# Antibody mutations at the surface of a glutaredoxin domain

A tryptophan set in a loop is the most distinctive residue of this site on a glutaredoxin domain-containing protein from Actinomycetes. Nearby helices add a mixture of charged, polar and hydrophobic side chains. The binder is an antibody Fv, made of heavy-chain and light-chain variable domains.

Target sequence: MSSESATIDFYGASWCGDCRRAQALLEHYGVDFTYHDIDASDDDKNTAIELSGRPNIPVLRFPDGSVLTEPSNPLLNEKLTELGMI

Starting Fv: VH: EVQLVQSGAEVKKPGASVKVSCKASGYTSTPYAIHWVRQAPGQGLEWIGGIVLGRSYTKYRQKFQGRVTMTADTSTSTVYMELSSLRSEDTAVYYCARLYDAFAVISPDDEPGVWGQGTLVTVSS VL: DVQVTQSPSSLSASVGDRVTITCRSSQSLEDYVGINYLSWYLHKPGKAPQLLIYEASKRASGVPDRFSGSGSGTDFTLTISSLQPEDFATYYCMQNFGMYYTFGQGTKVEIK

In silico complex, binder last:
């Protein structure tokens, strides 16, 4: 079986400008991700906090298990390049 | 028309805390972000942080993390900024503002670039 | 993280002069669709700051035509085509491309 864990778990909310910015970068590169709306699920909200240790969004969990919280576009670009996702 | 109206000037001693209010009017829906920016005498503008009214979500510049708390009362459309452990270098005019952001949540009544009138906080012995 | 630096720190000019102020960013402020996350603000003594230009080149509502913004990426310019007495103020650029909002140090414009 190919690795289904090759996708990013993206935790965000529609009112979050930083979330919209990070999502737009992923969509620009055609990178697959699963969007978790923390307003729609208390479980997703709690998972995002557990992953990053703080309530700030967006939180991105990468296939290698690493987590970025509130990444800038340059940092996100660098991470995607490192993982060979772009 | 959107307006931001702040509480009056404060004089504080070192080590005290100050809480400045900012009442937003003319908005018809939430959520929206209110930012806090200060200017010390002879200095430029310095962003402190922001809060999303209606979601109680905050983000602070790291320099202020641990000393600043932003809260909101959605029923009165009022945000508050509390700065603790005051020092003389915290003497400044404190502004609340709707800063322009192309990715910000937009409502029909949002008017980018609106600032409150400023609140002078003086920290002196 | 992302720093913006203005030049000059101050200047003196006569009514009618063309004035230019530059803002340089430590990183590109341009996204993949060409939006530049740079704004210009005017701040007069005793008044709240006022938005002049957003997205590098768009004039805010009610701002006179003599104010214009240009540039992209890392280099940006605010131009006042014909300085008026009411343009005495300090001007700031601001970026919000990164995680935090950052202002330049300001440029004080004095009328001779």
């Amino acid at each position: 079986m190919s690795s289904e864990s090759a996708t990013i778990d993206f935790y965000g909310a529609s009112w979050c400008g930083d979330c919209r910015r990070a999502q737009a970068l992923l969509e620009h590169y055609g990178v697959d991700f699963t969007y978790h709306d923390i307003d729609a699920s208390d479980d997703d909200k709690n998972t995002a906090i557990e992953l990053s240790g703080r309530p700030n969004i967006p939180v991105l969990r990468f296939p290698d298990g690493s987590v970025l919280t509130e990444p800038s576009n340059p940092l996100l670009n660098e991470k995607l390049t490192e993982l060979g996702m772009i | 028309e959107v307006q931001l109206v702040q509480s009056g000037a404060e004089v504080k001693k070192p080590g005290a805390s100050v809480k400045v209010s900012c009442k937003a009017s003319g908005y018809t829906s939430t959520p929206y972000a209110i930012h806090w920016v200060r200017q010390a005498p002879g200095q430029g503008l310095e962003w402190i942080g922001g809060i999303v009214l209606g979601r109680s979500y905050t983000k602070y510049r790291q320099k202020f993390q641990g000393r600043v708390t932003m809260t909101a009362d959605t029923s009165t459309s009022t945000v508050y900024m509390e700065l603790s452990s005051l020092r003389s270098e915290d003497t400044a005019v404190y502004y609340c503002a709707r800063l322009y952001d192309a990715f910000a949540v937009i409502s029909p009544d949002d008017e980018p670039g609106v600032w409150g009138q400023g609140t002078l906080v003086t920290v002196s012995s | 993280d992302v720093q913006v630096t203005q030049s000059p720190s101050s200047l003196s000019a006569s009514v009618g002069d063309r004035v230019t102020i530059t803002c340089r960013s430590s990183q590109s402020l341009e996204d993949y669709v060409g939006i530049n996350y740079l704004s210009w603000y005017l701040h007069k003594p005793g008044k709240a700051p006022q938005l002049l230009i957003y997205e590098a080149s768009k004039r805010a509502s009610g701002v006179p035509d003599r104010f214009s913004g240009s540039g992209s990426g890392t280099d940006f310019t605010l131009t006042i085509s014909s300085l008026q007495p009411e343009d005495f103020a300090t001007y700031y650029c601001m970026q919000n491309f990164g995680m935090y909002y950052t202002f330049g140090q300001g440029t004080k414009v004095e009328i001779k």

Residues are numbered sequentially along each chain, not by an antibody convention. Every structure and binding effect described here is computed rather than measured.

## Proline in place of light-chain Tyr32

With proline in place of Tyr32 in CDR-L1, predicted affinity is about the same as for the starting design, which is retained. Neither Fv can be placed reliably on the target, so contacts offer no explanation.

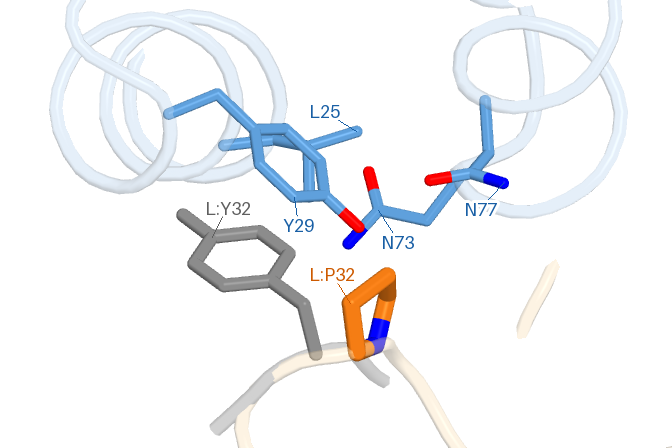
Light-chain Pro32 (new, orange) is overlaid with Tyr32 (old, gray) near target Leu25, Tyr29, Asn73 and Asn77 (blue). Throughout, dashed lines are the polar contacts of just the one model drawn; only those that persist from model to model count as bonds in the text.

## Aspartate in place of heavy-chain Phe103

Aspartate in place of Phe103 in CDR-H3 is inferior by the score to the starting design and is dropped. Trading an aromatic ring for a charge may remove useful nonpolar surface, but both binding geometries are uncertain.

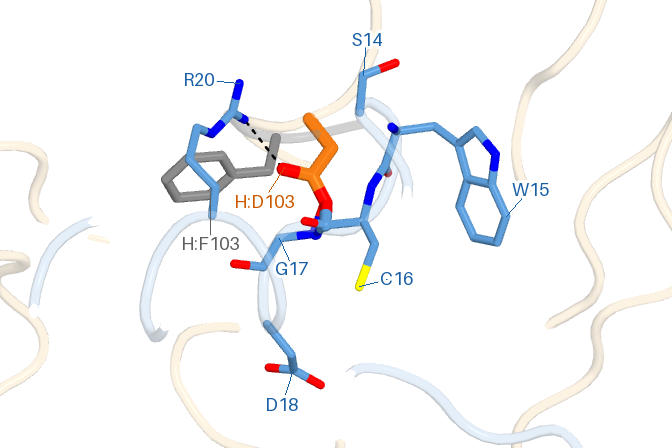
Heavy-chain Asp103 is overlaid with Phe103 near target Trp15, Gly17, Asp18 and Arg20.

## Leucine in place of light-chain Phe97

The variant with leucine in place of Phe97 in CDR-L3 outperforms the starting design in silico and becomes the best design so far. The Fv now adopts a well-defined position, with Leu97 against target Arg21. A smaller, branched side chain may fit where the ring does not, although there are no dependable phenylalanine contacts to compare.

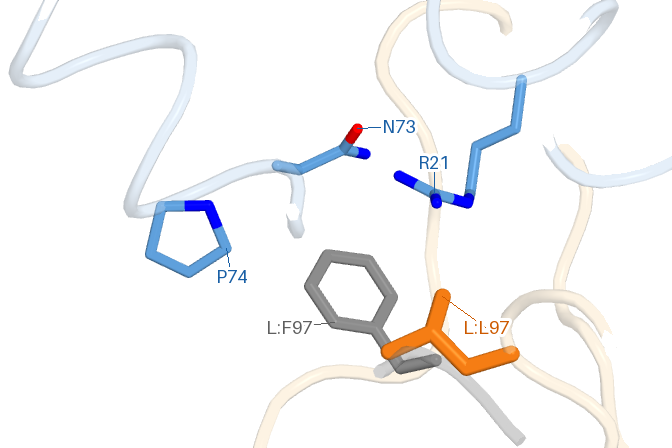
Leucine in place of light-chain Phe97 is shown with target Arg21, Asn73 and Pro74.

## Serine in place of light-chain Val33

Serine in place of Val33 in CDR-L1 leaves predicted affinity essentially unchanged, and valine stays. Valine only grazes target Ala24 and serine makes no lasting contact, so there seems to be little to lose.

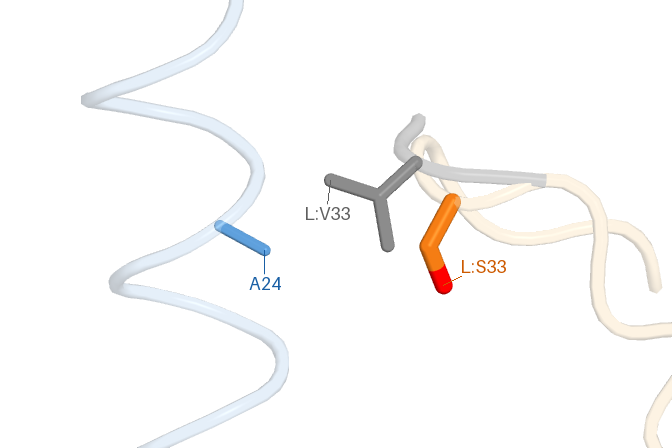
Serine in place of light-chain Val33 is shown with target Ala24.

## Arginine in place of heavy-chain Lys59, tyrosine in place of heavy-chain Ala104

Arginine in place of Lys59 and tyrosine in place of Ala104 are together expected to reduce affinity greatly, and neither is kept. Lys59, in CDR-H2, forms salt bridges with target Asp18 and Glu70, while Ala104, in CDR-H3, brushes target Trp15. The variant has no reliable placement. Arginine keeps the charge but changes its geometry, and tyrosine needs far more room than alanine, so either could be responsible.

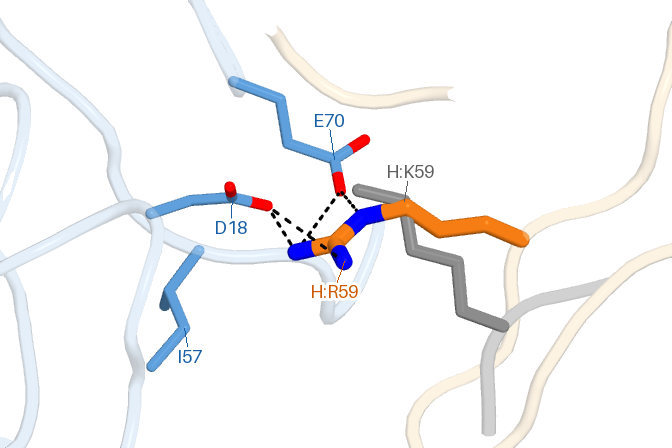
Arginine in place of heavy-chain Lys59 appears with target Asp18, Ile57 and Glu70.

## Alanine in place of heavy-chain Asp101, tryptophan in place of light-chain Tyr32

Predicted affinity decreases sharply with alanine in place of Asp101 and tryptophan in place of Tyr32, and the pair is dropped. Tyr32 lies against target Leu25, His28 and Tyr29, its backbone hydrogen-bonded to His28. The variant's contacts are uncertain. Tryptophan may crowd this helix, but Asp101, despite having no steady target contact, could help shape CDR-H3.

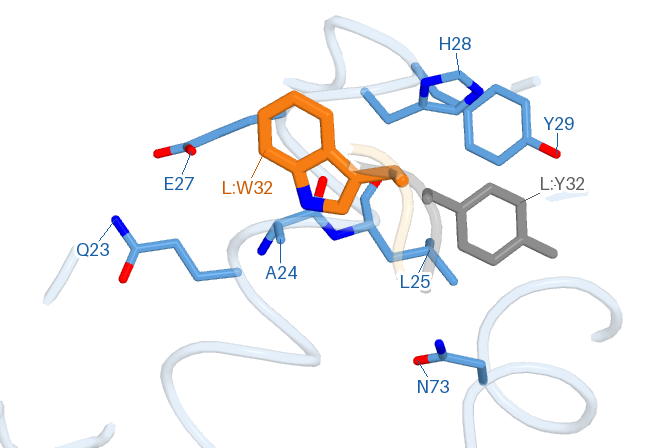
Light-chain Trp32 is superimposed on Tyr32 in the earlier complex, near target Leu25, His28 and Tyr29.

## Glutamine in place of heavy-chain Phe103

Glutamine in place of Phe103 is far inferior by the score, so phenylalanine remains. The ring rests on target Gly17 and Arg20, and without it the complex is poorly defined. Glycine leaves a helix surface open to a flat ring, and a flexible polar side chain probably covers it poorly. The same reasoning would fit the earlier aspartate.

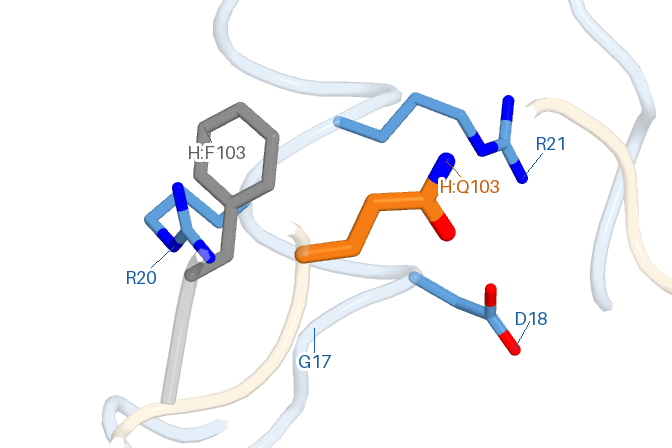
Glutamine in place of heavy-chain Phe103 is drawn with target Gly17, Asp18, Arg20 and Arg21.

## Phenylalanine in place of heavy-chain Tyr57, glutamate in place of heavy-chain Val105

With phenylalanine in place of Tyr57 and glutamate in place of Val105, the Fv underperforms badly in silico and is set aside. Tyr57, in CDR-H2, nestles against target Trp15, Asn56 and Ile57 and hydrogen-bonds to the Ile57 backbone. Val105, in CDR-H3, leans on target Arg20. The variant finds no dependable position, perhaps because the hydroxyl is missing or because a charge replaces nonpolar packing.

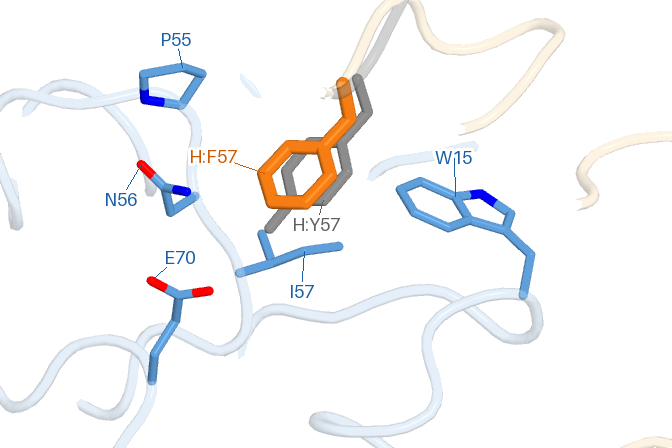
Heavy-chain Phe57 is superimposed on Tyr57 in the earlier complex, near target Trp15, Asn56 and Ile57.

## Valine in place of heavy-chain Tyr57

Valine in place of Tyr57 is expected to reduce affinity steeply and is not kept. No clear binding geometry remains. This lone mutation shows that the tyrosine matters in the model, presumably because valine can neither span target Trp15, Asn56 and Ile57 nor supply the side-chain hydrogen bond.

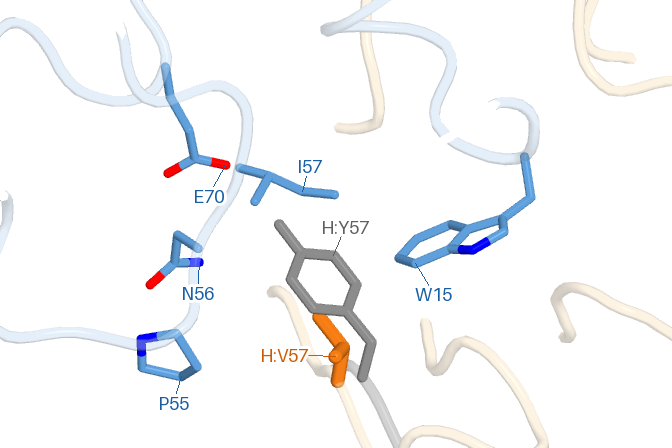
Heavy-chain Val57 is superimposed on Tyr57 in the earlier complex, near target Trp15, Asn56 and Ile57.

## Threonine in place of light-chain Asp31

A large decrease in predicted affinity follows from threonine in place of Asp31 in CDR-L1, so aspartate stays. Asp31 only skims target Asn73, and the variant cannot be positioned with confidence. So faint a contact does not explain the loss.

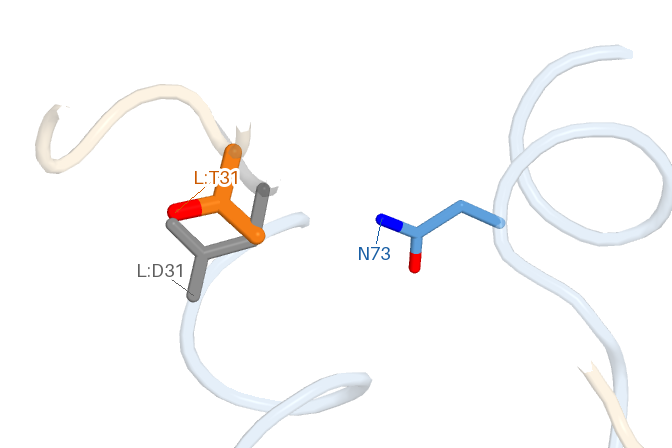
Threonine in place of light-chain Asp31 appears with target Asn73.

## Phenylalanine in place of heavy-chain Tyr57, asparagine in place of heavy-chain Thr58

The variant with phenylalanine in place of Tyr57 and asparagine in place of Thr58 is greatly inferior by the score and is dropped. Its placement is uncertain. Thr58 has only a glancing contact with target Asn56, so suspicion falls on the tyrosine's lost hydrogen bond to the backbone of target Ile57. Phenylalanine is not tested alone, however, and asparagine could also disturb CDR-H2.

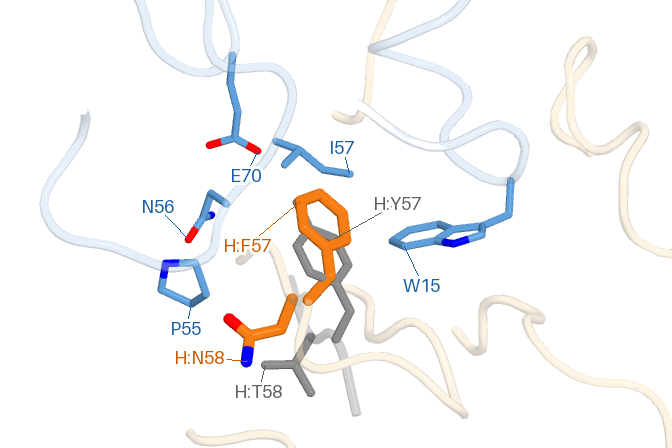
Phenylalanine and asparagine in place of heavy-chain Tyr57 and Thr58 are shown with target Trp15, Asn56 and Ile57.

## Aspartate in place of light-chain Gly98, glycine in place of light-chain Met99

Predicted affinity increases with aspartate in place of Gly98 and glycine in place of Met99, and both CDR-L3 mutations join Leu97 in the best design so far. Gly98 hardly reaches target Arg21, whereas Asp98 forms a salt bridge with it and rests on target Ser72. The packing of Met99 against target Asp18 gives way to a hydrogen bond from the Gly99 backbone. Charge pairing and a more pliable loop may both contribute.

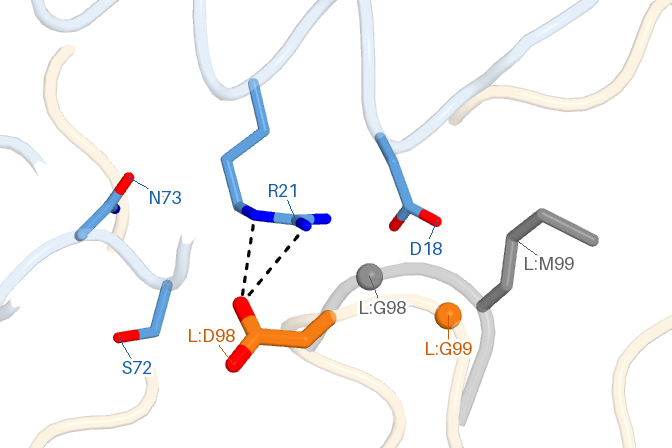
Aspartate and glycine in place of light-chain Gly98 and Met99 appear with target Asp18, Arg21 and Ser72.

## Leucine in place of heavy-chain Tyr57, phenylalanine in place of light-chain Tyr32

Carrying leucine in place of Tyr57 and phenylalanine in place of Tyr32, this variant underperforms by a wide margin in silico and is discarded. In the best design so far, Tyr32 contacts target Leu25, His28, Tyr29 and Asn73 and hydrogen-bonds to Asn77. The variant yields no trustworthy complex, and neither new side chain can form hydrogen bonds. Given the valine result, losing Tyr57 may be enough to account for this.

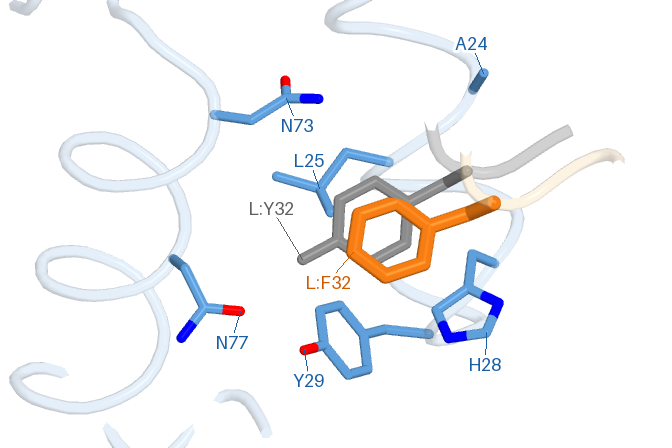
Phenylalanine in place of light-chain Tyr32 is drawn with target Leu25, His28, Tyr29, Asn73 and Asn77.

## Proline in place of light-chain Tyr32, leucine in place of light-chain Val33

Together, proline in place of Tyr32 and leucine in place of Val33 are expected to enhance affinity greatly, and both are carried forward. Pro32 sits against target Leu25, Asn73 and Asn77, giving up the tyrosine's hydrogen bond. Leu33 covers target Ala24, Leu25 and His28, where valine merely brushes Ala24.

Elsewhere, light-chain Asp31 now packs against and hydrogen-bonds to target Asn73, and the heavy-chain Thr58 backbone bonds to target Asn56. Light-chain Gly99 loses its bond to target Asp18. The pair may reseat CDR-L1 along the target's helices. Proline alone makes no clear difference in the starting design, but that background differs, so neither mutation can take sole credit.

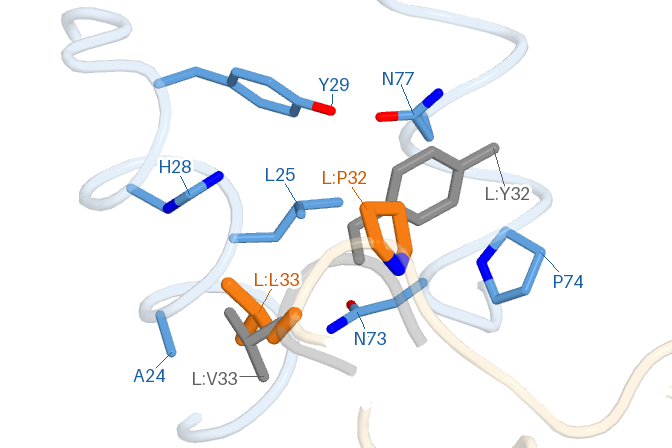
Light-chain Pro32 and Leu33 are overlaid with Tyr32 and Val33 near target Ala24, Leu25, His28, Asn73 and Asn77.

## Aspartate in place of heavy-chain Pro31

Aspartate in place of Pro31 in CDR-H1 is superior by the score and is kept. Both residues lie against target Trp15. Heavy-chain Val105 now reaches that tryptophan too, while the backbones of light-chain Asn96 and Leu97 lose hydrogen bonds to target Arg21. Removing proline may let the heavy-chain loops settle around the indole, but these mixed changes do not clearly explain the gain.

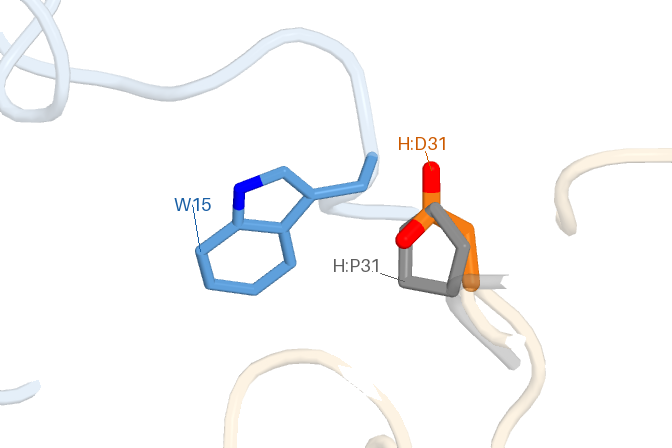
Aspartate in place of heavy-chain Pro31 is shown with target Trp15.

## The resulting design and the preferences of the site

The best design overall combines heavy-chain Asp31 with light-chain Pro32, Leu33, Leu97, Asp98 and Gly99. Its predicted affinity is far above that of the starting design, and its interface is modelled with confidence.

Final Fv: VH: EVQLVQSGAEVKKPGASVKVSCKASGYTSTDYAIHWVRQAPGQGLEWIGGIVLGRSYTKYRQKFQGRVTMTADTSTSTVYMELSSLRSEDTAVYYCARLYDAFAVISPDDEPGVWGQGTLVTVSS VL: DVQVTQSPSSLSASVGDRVTITCRSSQSLEDPLGINYLSWYLHKPGKAPQLLIYEASKRASGVPDRFSGSGSGTDFTLTISSLQPEDFATYYCMQNLDGYYTFGQGTKVEIK

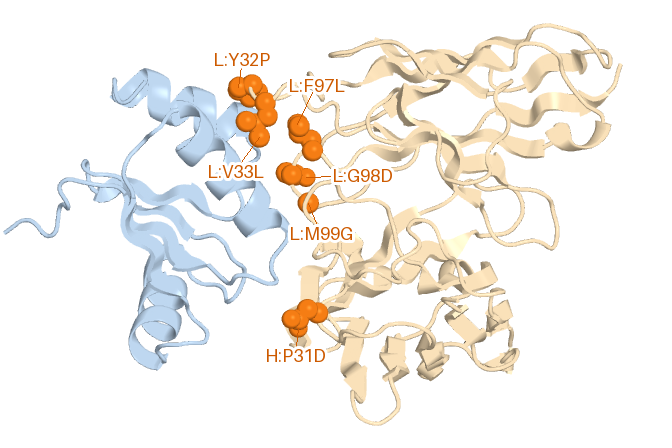
The whole complex shows the target in pale blue and the Fv in pale orange, with side chains that differ from the start as orange spheres.

The predictions favor a heavy chain that surrounds target Trp15, here with Asp31, Val52, Arg55, Tyr57 and Val105. The clearest preferences are aromatic: tyrosine at heavy-chain position 57, whose hydroxyl reaches the backbone of target Ile57, and phenylalanine at 103, lying over target Gly17, Arg20, Arg21 and Ala24. Basic side chains meet the target's acids, heavy-chain Arg55 pairing with Asp39 and heavy-chain Lys59 with Asp18.

In the light chain, they favor proline and leucine together at 32 and 33, against the patch around target Leu25, and aspartate at 31 beside target Asn73. Leucine is preferred to phenylalanine at 97, followed by aspartate and glycine. In the final model, light-chain Leu97 rests on target Ser72 and Pro74, and Asp98 on Ser72, so the earlier salt bridge to target Arg21 appears dispensable.

The predictions argue against small or polar replacements for the heavy-chain aromatics at 57 and 103, and against threonine at light-chain position 31. Extra bulk at heavy-chain 104 or light-chain 32, a negative charge at heavy-chain 105 and loss of the heavy-chain Tyr57 hydroxyl are also suspect, although each is seen only alongside another mutation.